# Editing a nanobody against CbiX

The target is cobalamin biosynthesis protein CbiX from an unclassified Streptomyces.

Target sequence: MRLTLVAFASPDRAARPWLEPDYVADLLYGAARPEELVEHVSASCGPGHVIVGFHTRHAPTDTGVTAILTGLVERALSTRPELAAWSVPAKAL

Starting nanobody, numbered sequentially: QVQLQESGGGLVQAGGSLRLSCAASGSIPKIIVMGWYRQAPGKLRELVAAIIPDQPNKYADSVKGRFTISRDNAKNTVYLQMNSLKAEDTAVYYCNAIVRDDDYVWAYWGQGTQVTVSS

Co-folded model of the target and the binder:
Amino acid sequence: MRLTLVAFASPDRAARPWLEPDYVADLLYGAARPEELVEHVSASCGPGHVIVGFHTRHAPTDTGVTAILTGLVERALSTRPELAAWSVPAKAL
Amino acid sequence: QVQLQESGGGLVQAGGSLRLSCAASGSIPKIIVMGWYRQAPGKLRELVAAIIPDQPNKYADSVKGRFTISRDNAKNTVYLQMNSLKAEDTAVYYCNAIVRDDDYVWAYWGQGTQVTVSS
């Protein structure tokens, strides 16, 4: 399996909101599509940010996996009004 | 800003060991992830290992049990201990830091160090 990291963050520097790891994992599993080949999702949550570890069935030579998983994260965020301000930073990873 | 300097690469026979080091300088308190990537000729850069806050260290399946990532906070240095090296481990190894800076998460990279495993 291939390991890919995707980060997302809140712009709220004052509150620096913390998400629960299980909440994030459940949200991402619920948004995942079969063709995205997700086997396992782990979340490291901190003040105003989350680092997601994806284990996928992609080959080492497969292209665009980070972009696919970024799309998954963005799709998941869009389903939750409380996460509307959170985004995948363009310069992460 | 963060600057990363790798060292410890070289030529080694299969079954051998190497230890890579990556010294970080600059905005160290803002670093949230340290990791190692590698790129072999004709292949994409792949994540090898990462130290993530409040999580067990993460490893690619191809290196689990053979490679160990560690960090010395006093020296602001991350290490990759590589044991039982195989020809398929031949690659340029890059140190990576993920940094939180206000509204953004940034990735910083070292220049890379060559690891060559002869059979």
């Amino acid at each position: 399996m291939r390991l890919t990291l995707v980060a997302f963050a809140s712009p709220d520097r004052a509150a620096r909101p913390w998400l629960e790891p299980d909440y994030v994992a459940d949200l991402l599993y619920g948004a995942a599509r079969p063709e995205e080949l997700v086997e396992h999702v782990s979340a490291s949550c901190g003040p105003g940010h989350v680092i997601v570890g994806f284990h996928t069935r992609h080959a080492p030579t497969d292209t665009g996996v980070t972009a696919i998983l970024t799309g998954l994260v963005e799709r998941a965020l869009s389903t939750r009004p409380e996460l509307a301000a959170w985004s995948v930073p363009a310069k992460a990873l | 800003q963060v600057q990363l300097q790798e060292s410890g690469g070289g030529l080694v026979q299969a079954g051998g060991s190497l230890r890579l080091s990556c010294a970080a300088s600059g905005s160290i308190p803002k670093i949230i992830v340290m990791g190692w990537y590698r790129q072999a000729p004709g292949k994409l850069r792949e994540l090898v290992a990462a130290i993530i806050p409040d999580q067990p260290n993460k490893y690619a399946d191809s290196v689990k049990g053979r490679f160990t990532i560690s960090r010395d906070n006093a020296k602001n240095t991350v290490y990759l201990q590589m044991n039982s090296l195989k020809a398929e481990d031949t690659a340029v190894y890059y140190c990576n830091a993920i940094v939180r800076d206000d509204d953004y998460v940034w990735a910083y990279w070292g220049q890379g160090t060559q690891v060559t495993v002869s059979s």

All structures and binding effects here are predictions from computer models, not measurements.

## 1. Asp103 to Gly

If the starting binder acquires Asp103 to Gly, which way does binding move?

Prediction: Sharply downward. Asp103, in CDR3, forms a salt bridge with target Arg13 and packs against it and Pro11. Glycine offers neither charge nor side chain, which probably explains why the mutant has no reliable pose.

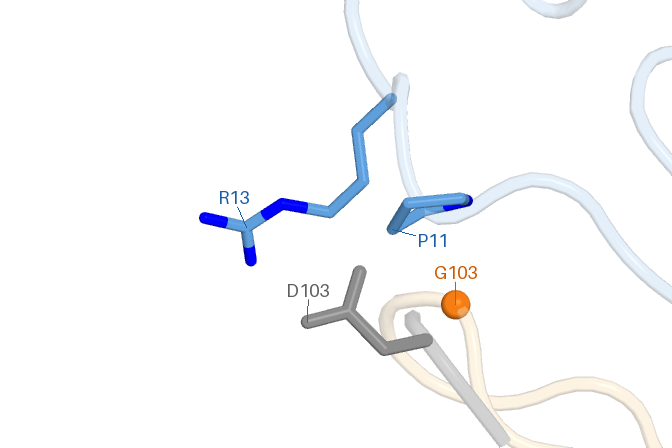
Asp103 to Gly on the earlier pose near Pro11 and Arg13, with the old side chain gray, the new orange and target residues blue. Each close-up shows one of several predicted models, with close polar atoms joined by dashes; the text goes by what most predictions agree on, which may be fewer bonds.

## 2. Gln55 to Tyr, Ala107 to Thr

What is the impact of Gln55 to Tyr plus Ala107 to Thr?

Prediction: Negative. Gln55, in CDR2, hydrogen-bonds to the backbone of target Ala43 and rests on Ser44. Ala107, in CDR3, pairs backbones with target Lys91 and touches Ala92 and Leu93. The mutant's placement is uncertain, and either larger side chain could be responsible.

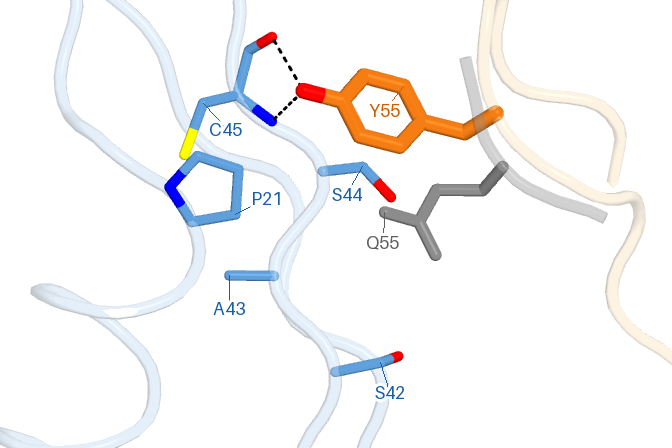
Gln55 to Tyr, with target Ser42, Ala43 and Ser44.

## 3. Tyr59 to Asp

Should the Tyr59 to Asp mutant bind worse than the running best?

Prediction: Yes, worse, with no dependable pose. This CDR2 tyrosine only grazes target Leu3 and His55, so its contacts hardly explain the loss.

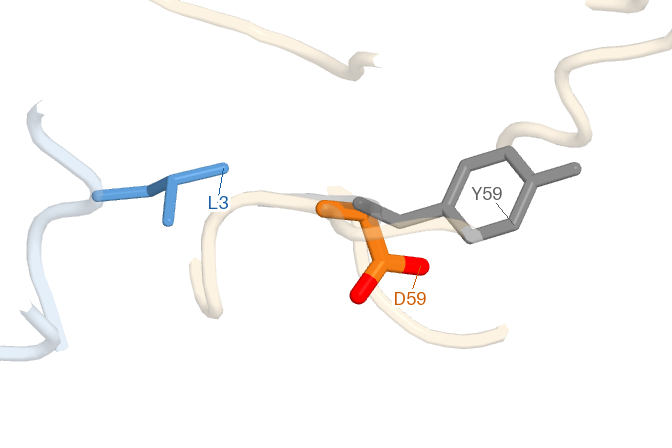
Tyr59 to Asp, beside target Leu3.

## 4. Pro53 to Val, Asp103 to Ser

Given Pro53 to Val and Asp103 to Ser, where does binding go?

Prediction: Far down, and the pose becomes unclear. Pro53, in CDR2, makes a backbone hydrogen bond to target Ser44, and valine may loosen that loop. Serine cannot replace the salt bridge from Asp103 to target Arg13. Either edit could be costly.

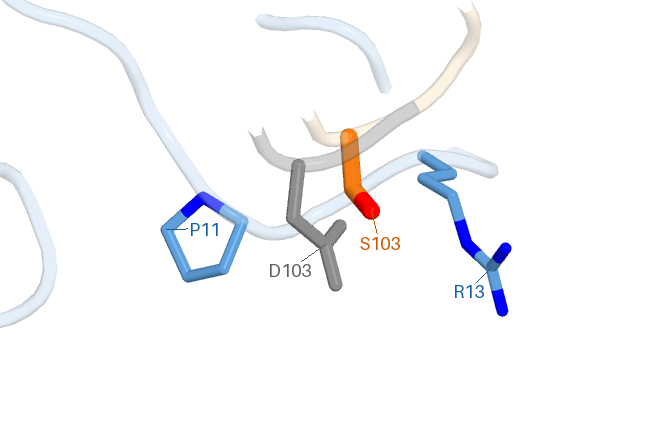
Asp103 to Ser on the earlier pose, near target Pro11 and Arg13.

## 5. Asp102 to Trp

How does Asp102 to Trp affect binding?

Prediction: Very negatively. Asp102, in CDR3, packs against target Arg13 and forms a salt bridge with it. The mutant finds no convincing placement, perhaps because tryptophan is too bulky for this charged loop of the target.

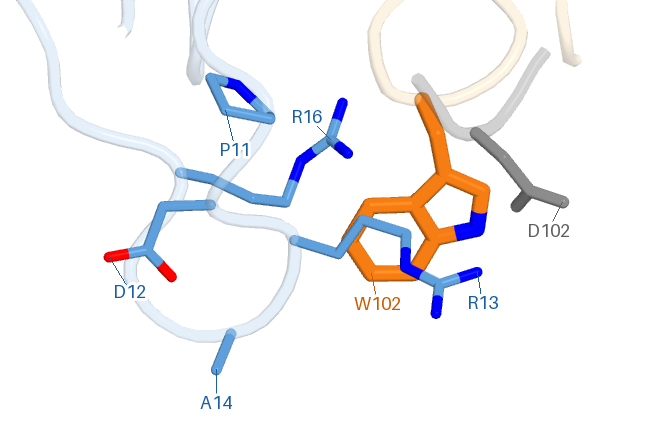
Asp102 to Trp on the earlier pose, near target Arg13 and Arg16.

## 6. Trp106 to Tyr

Would Trp106 to Tyr weaken binding?

Prediction: No, it stays about the same. Both rings lie against target Lys91, so the smaller aromatic seems sufficient at this CDR3 position. The starting design remains the running best.

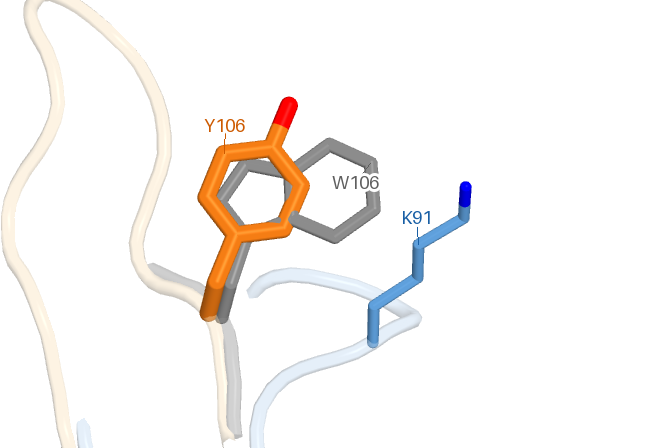
Trp106 to Tyr, beside target Lys91.

## 7. Lys58 to Leu, Val105 to Ile

Suppose the binder gains Lys58 to Leu and Val105 to Ile: how does binding shift?

Prediction: Upward. In CDR2, Leu58 packs on target Leu3 as lysine did, plausibly a better match for that greasy neighbor. In CDR3, Val105 touches target Pro89 and Ala92, while Ile105 keeps only Ala92. The pose also moves, so neither edit can claim the gain alone. Both enter the running best.

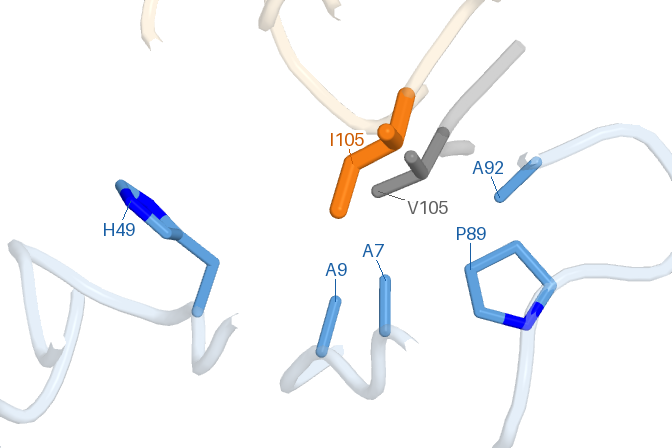
Val105 to Ile, near target Pro89 and Ala92.

## 8. Val33 to Met, Tyr59 to Phe

What effect do Val33 to Met and Tyr59 to Phe have together?

Prediction: A strongly negative one, leaving no trustworthy pose. Val33, in CDR1, sits against target Ile51, where a longer side chain may not fit. Tyr59 now makes a backbone hydrogen bond to target His55, which phenylalanine could in principle keep.

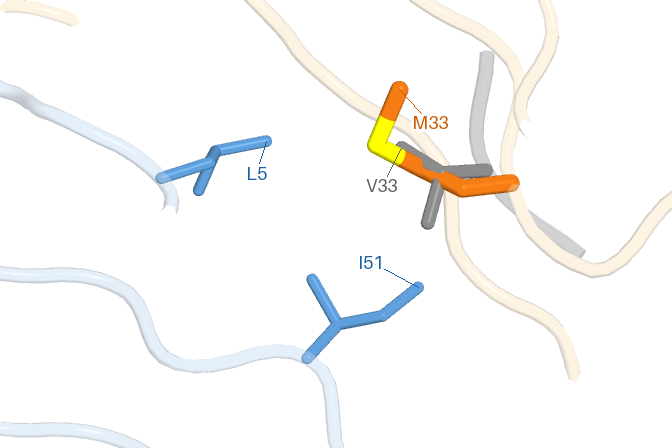
Val33 to Met, near target Leu5 and Ile51.

## 9. Ala107 to Glu

Should the Ala107 to Glu mutant bind less well than the running best?

Prediction: No, about equally. Ala107 now just brushes target Leu93, and glutamate only skims Ala92 and Leu93. As the pose adjusts, binder Leu47 meets target Thr4 and binder Arg100 hydrogen-bonds to the backbone of target Ser10, without a net benefit. The edit is dropped.

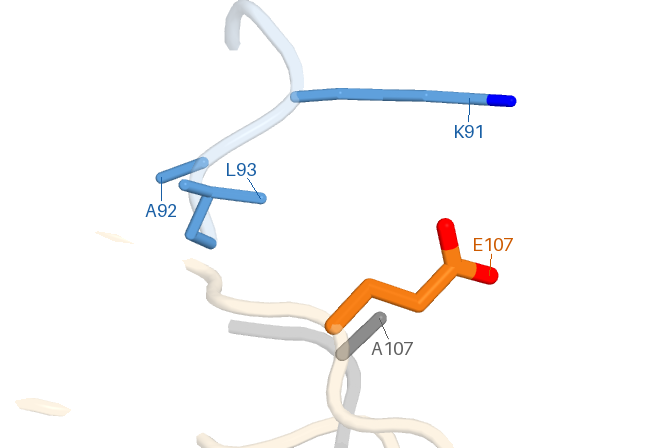
Ala107 to Glu, near target Lys91, Ala92 and Leu93.

## 10. Tyr59 to Phe, Asp103 to Ser

With Tyr59 to Phe and Asp103 to Ser, which direction does binding take?

Prediction: Steeply downward, with no settled pose. Tyr59 bonds to target His55 through backbone, whereas Asp103 needs its charge to pair with target Arg13. That makes serine the likelier cause, though this pair cannot prove it.

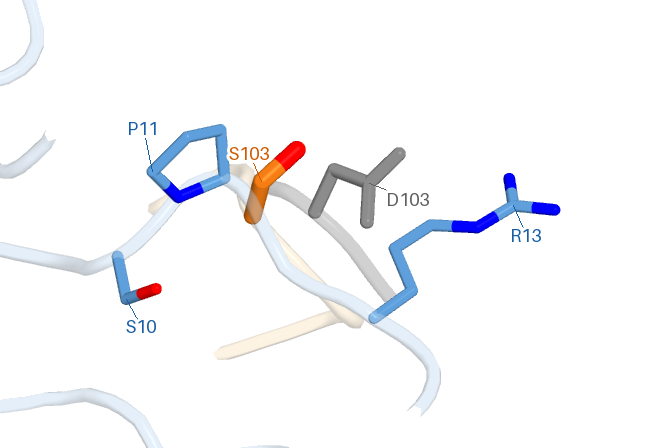
Asp103 to Ser on the earlier pose, near target Ser10, Pro11 and Arg13.

## 11. Tyr59 to Phe, Ile105 to Val

How would you describe the impact of Tyr59 to Phe with Ile105 to Val?

Prediction: Negligible. Phe59 keeps the backbone hydrogen bond to target His55, and in a shifted pose Val105 trades target Ala92 for Pro89. Phenylalanine looks tolerable, pointing suspicion at its partner edits in mutants 8 and 10. Neither edit is kept.

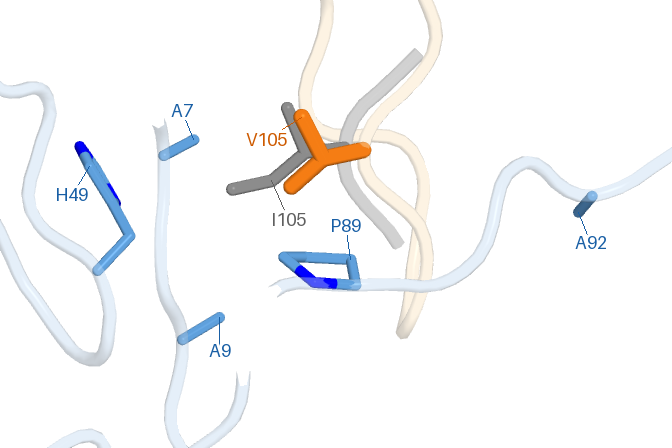
Ile105 to Val, near target Pro89 and Ala92.

## 12. Pro53 to Tyr, Ile105 to Tyr

Is binding poorer with Pro53 to Tyr and Ile105 to Tyr?

Prediction: Yes, much poorer, and the binder cannot be placed reliably. Pro53 bonds through its backbone to target Ser44, and Ile105 rests on target Ala92. A large ring could crowd either site, or losing proline could reshape CDR2.

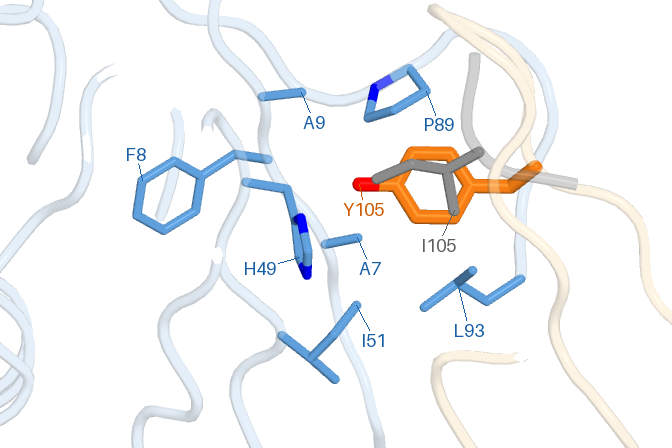
Ile105 to Tyr, with target Ala7, Ala9, His49 and Pro89.

## 13. Asp103 to Trp

If the running best takes on Asp103 to Trp, how does binding move?

Prediction: Far downward. Aspartate packs on target Arg13 and pairs with its charge. An indole can stack on arginine in principle, but no credible pose emerges here.

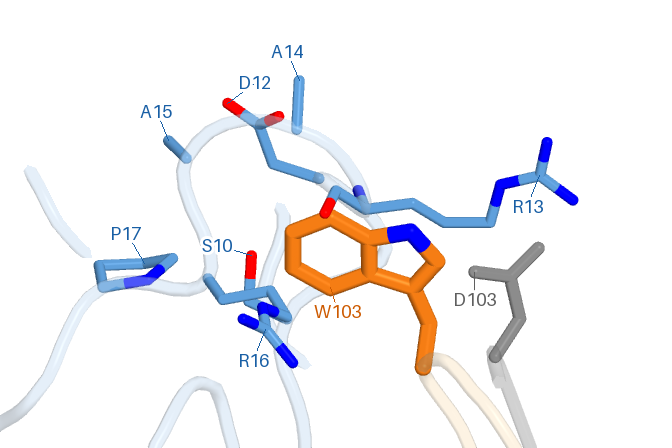
Asp103 to Trp on the earlier pose, near target Arg13 and Arg16.

## 14. Asp103 to Tyr

What does Asp103 to Tyr do to binding?

Prediction: It lowers it greatly, again without a firm pose. Tyrosine's hydroxyl cannot reproduce the salt bridge to target Arg13. Small and large neutral replacements fare alike, suggesting that the negative charge is what matters.

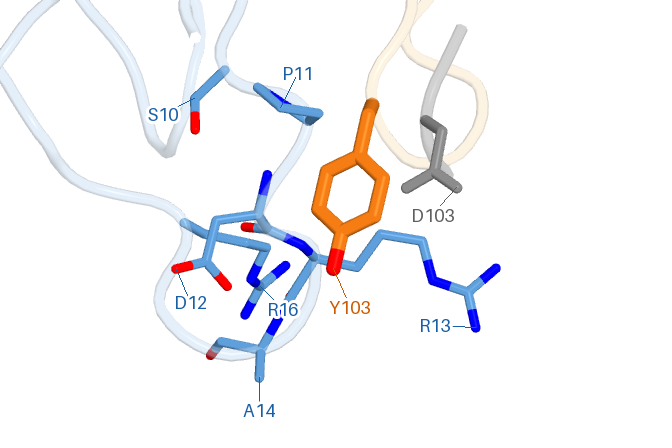
Asp103 to Tyr on the earlier pose, near target Pro11, Arg13 and Arg16.

## 15. Val33 to Tyr

Should the Val33 to Tyr mutant bind worse than the running best?

Prediction: Yes, far worse. Valine's contact with target Ile51 gives way to an unresolved pose. Together with the methionine mutant, this suggests little spare room against the target's strand.

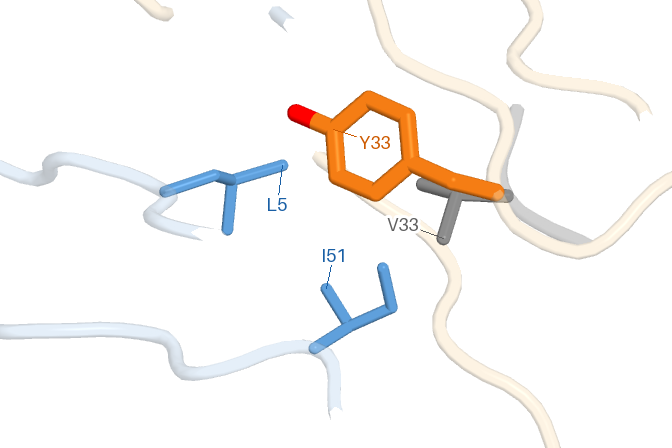
Val33 to Tyr on the earlier pose, near target Leu5 and Ile51.

## 16. Arg100 to Phe

Where does binding head if the running best acquires Arg100 to Phe?

Prediction: Sharply upward. Arg100, in CDR3, hydrogen-bonds to target His49 and the backbone of Pro47. Phenylalanine instead packs on Gly48 and His49, the pose shifts, and binder Asp103 regains contact with target Pro11. A flat ring probably suits this surface, and removing a positive charge from the neighborhood of target Arg16 may help. Phe100 joins the running best.

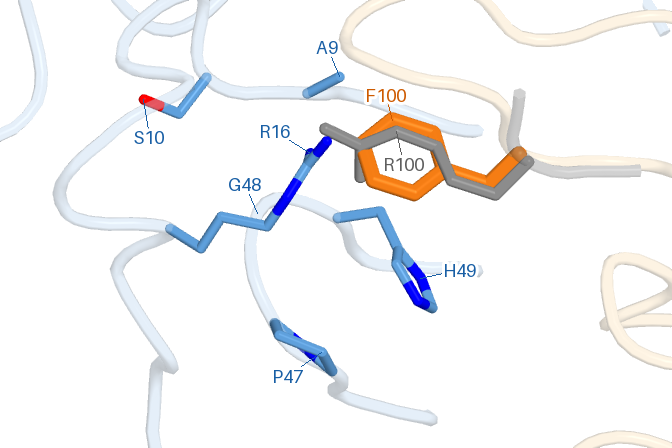
Arg100 to Phe, with target Arg16, Pro47, Gly48 and His49.

## 17. Asp102 to Ser

What is the impact of Asp102 to Ser?

Prediction: Negligible. Asp102 now packs on target Arg13 and forms a salt bridge with Arg16, while serine barely reaches either. The charge appears dispensable here, so tryptophan's earlier loss more likely reflects bulk. Aspartate stays.

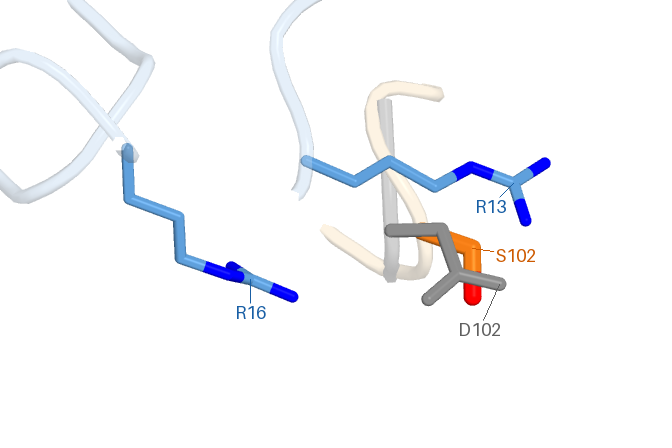
Asp102 to Ser, near target Arg13 and Arg16.

## What this target wants

The best design is mutant 16, carrying Lys58 to Leu, Arg100 to Phe and Val105 to Ile. It has a confidently modelled interface and is predicted to bind far better than the start.

Final sequence: QVQLQESGGGLVQAGGSLRLSCAASGSIPKIIVMGWYRQAPGKLRELVAAIIPDQPNLYADSVKGRFTISRDNAKNTVYLQMNSLKAEDTAVYYCNAIVFDDDYIWAYWGQGTQVTVSS

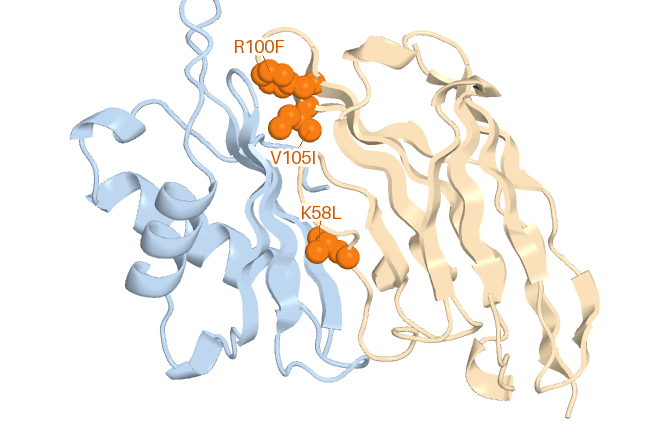
The final complex, with the target pale blue, the binder pale orange and the changed side chains as orange spheres.

In CDR3, the predictions favor aspartate at 103 facing target Arg13, and phenylalanine at 100 against target Gly48 and His49. Position 102 accepts a small polar residue, charged or not. Position 105 suits isoleucine or valine, with the final Ile105 lying on target Ala7, Ala9 and Pro89. Positions 106 and 107 show some latitude.

Along the target's strands, they favor compact hydrophobic side chains: binder Val33 on target Ile51, and binder Leu58 on target Leu3 and Ser42, although Leu58 is never tested alone. An aromatic ring seems preferable at 59. Binder Pro53 and Gln55, which hydrogen-bond to target Ser44 and Ala43, are sensible to keep, though the evidence comes only from paired edits.

The predictions argue most strongly against neutralizing binder Asp103 or adding bulk at binder positions 33 and 102.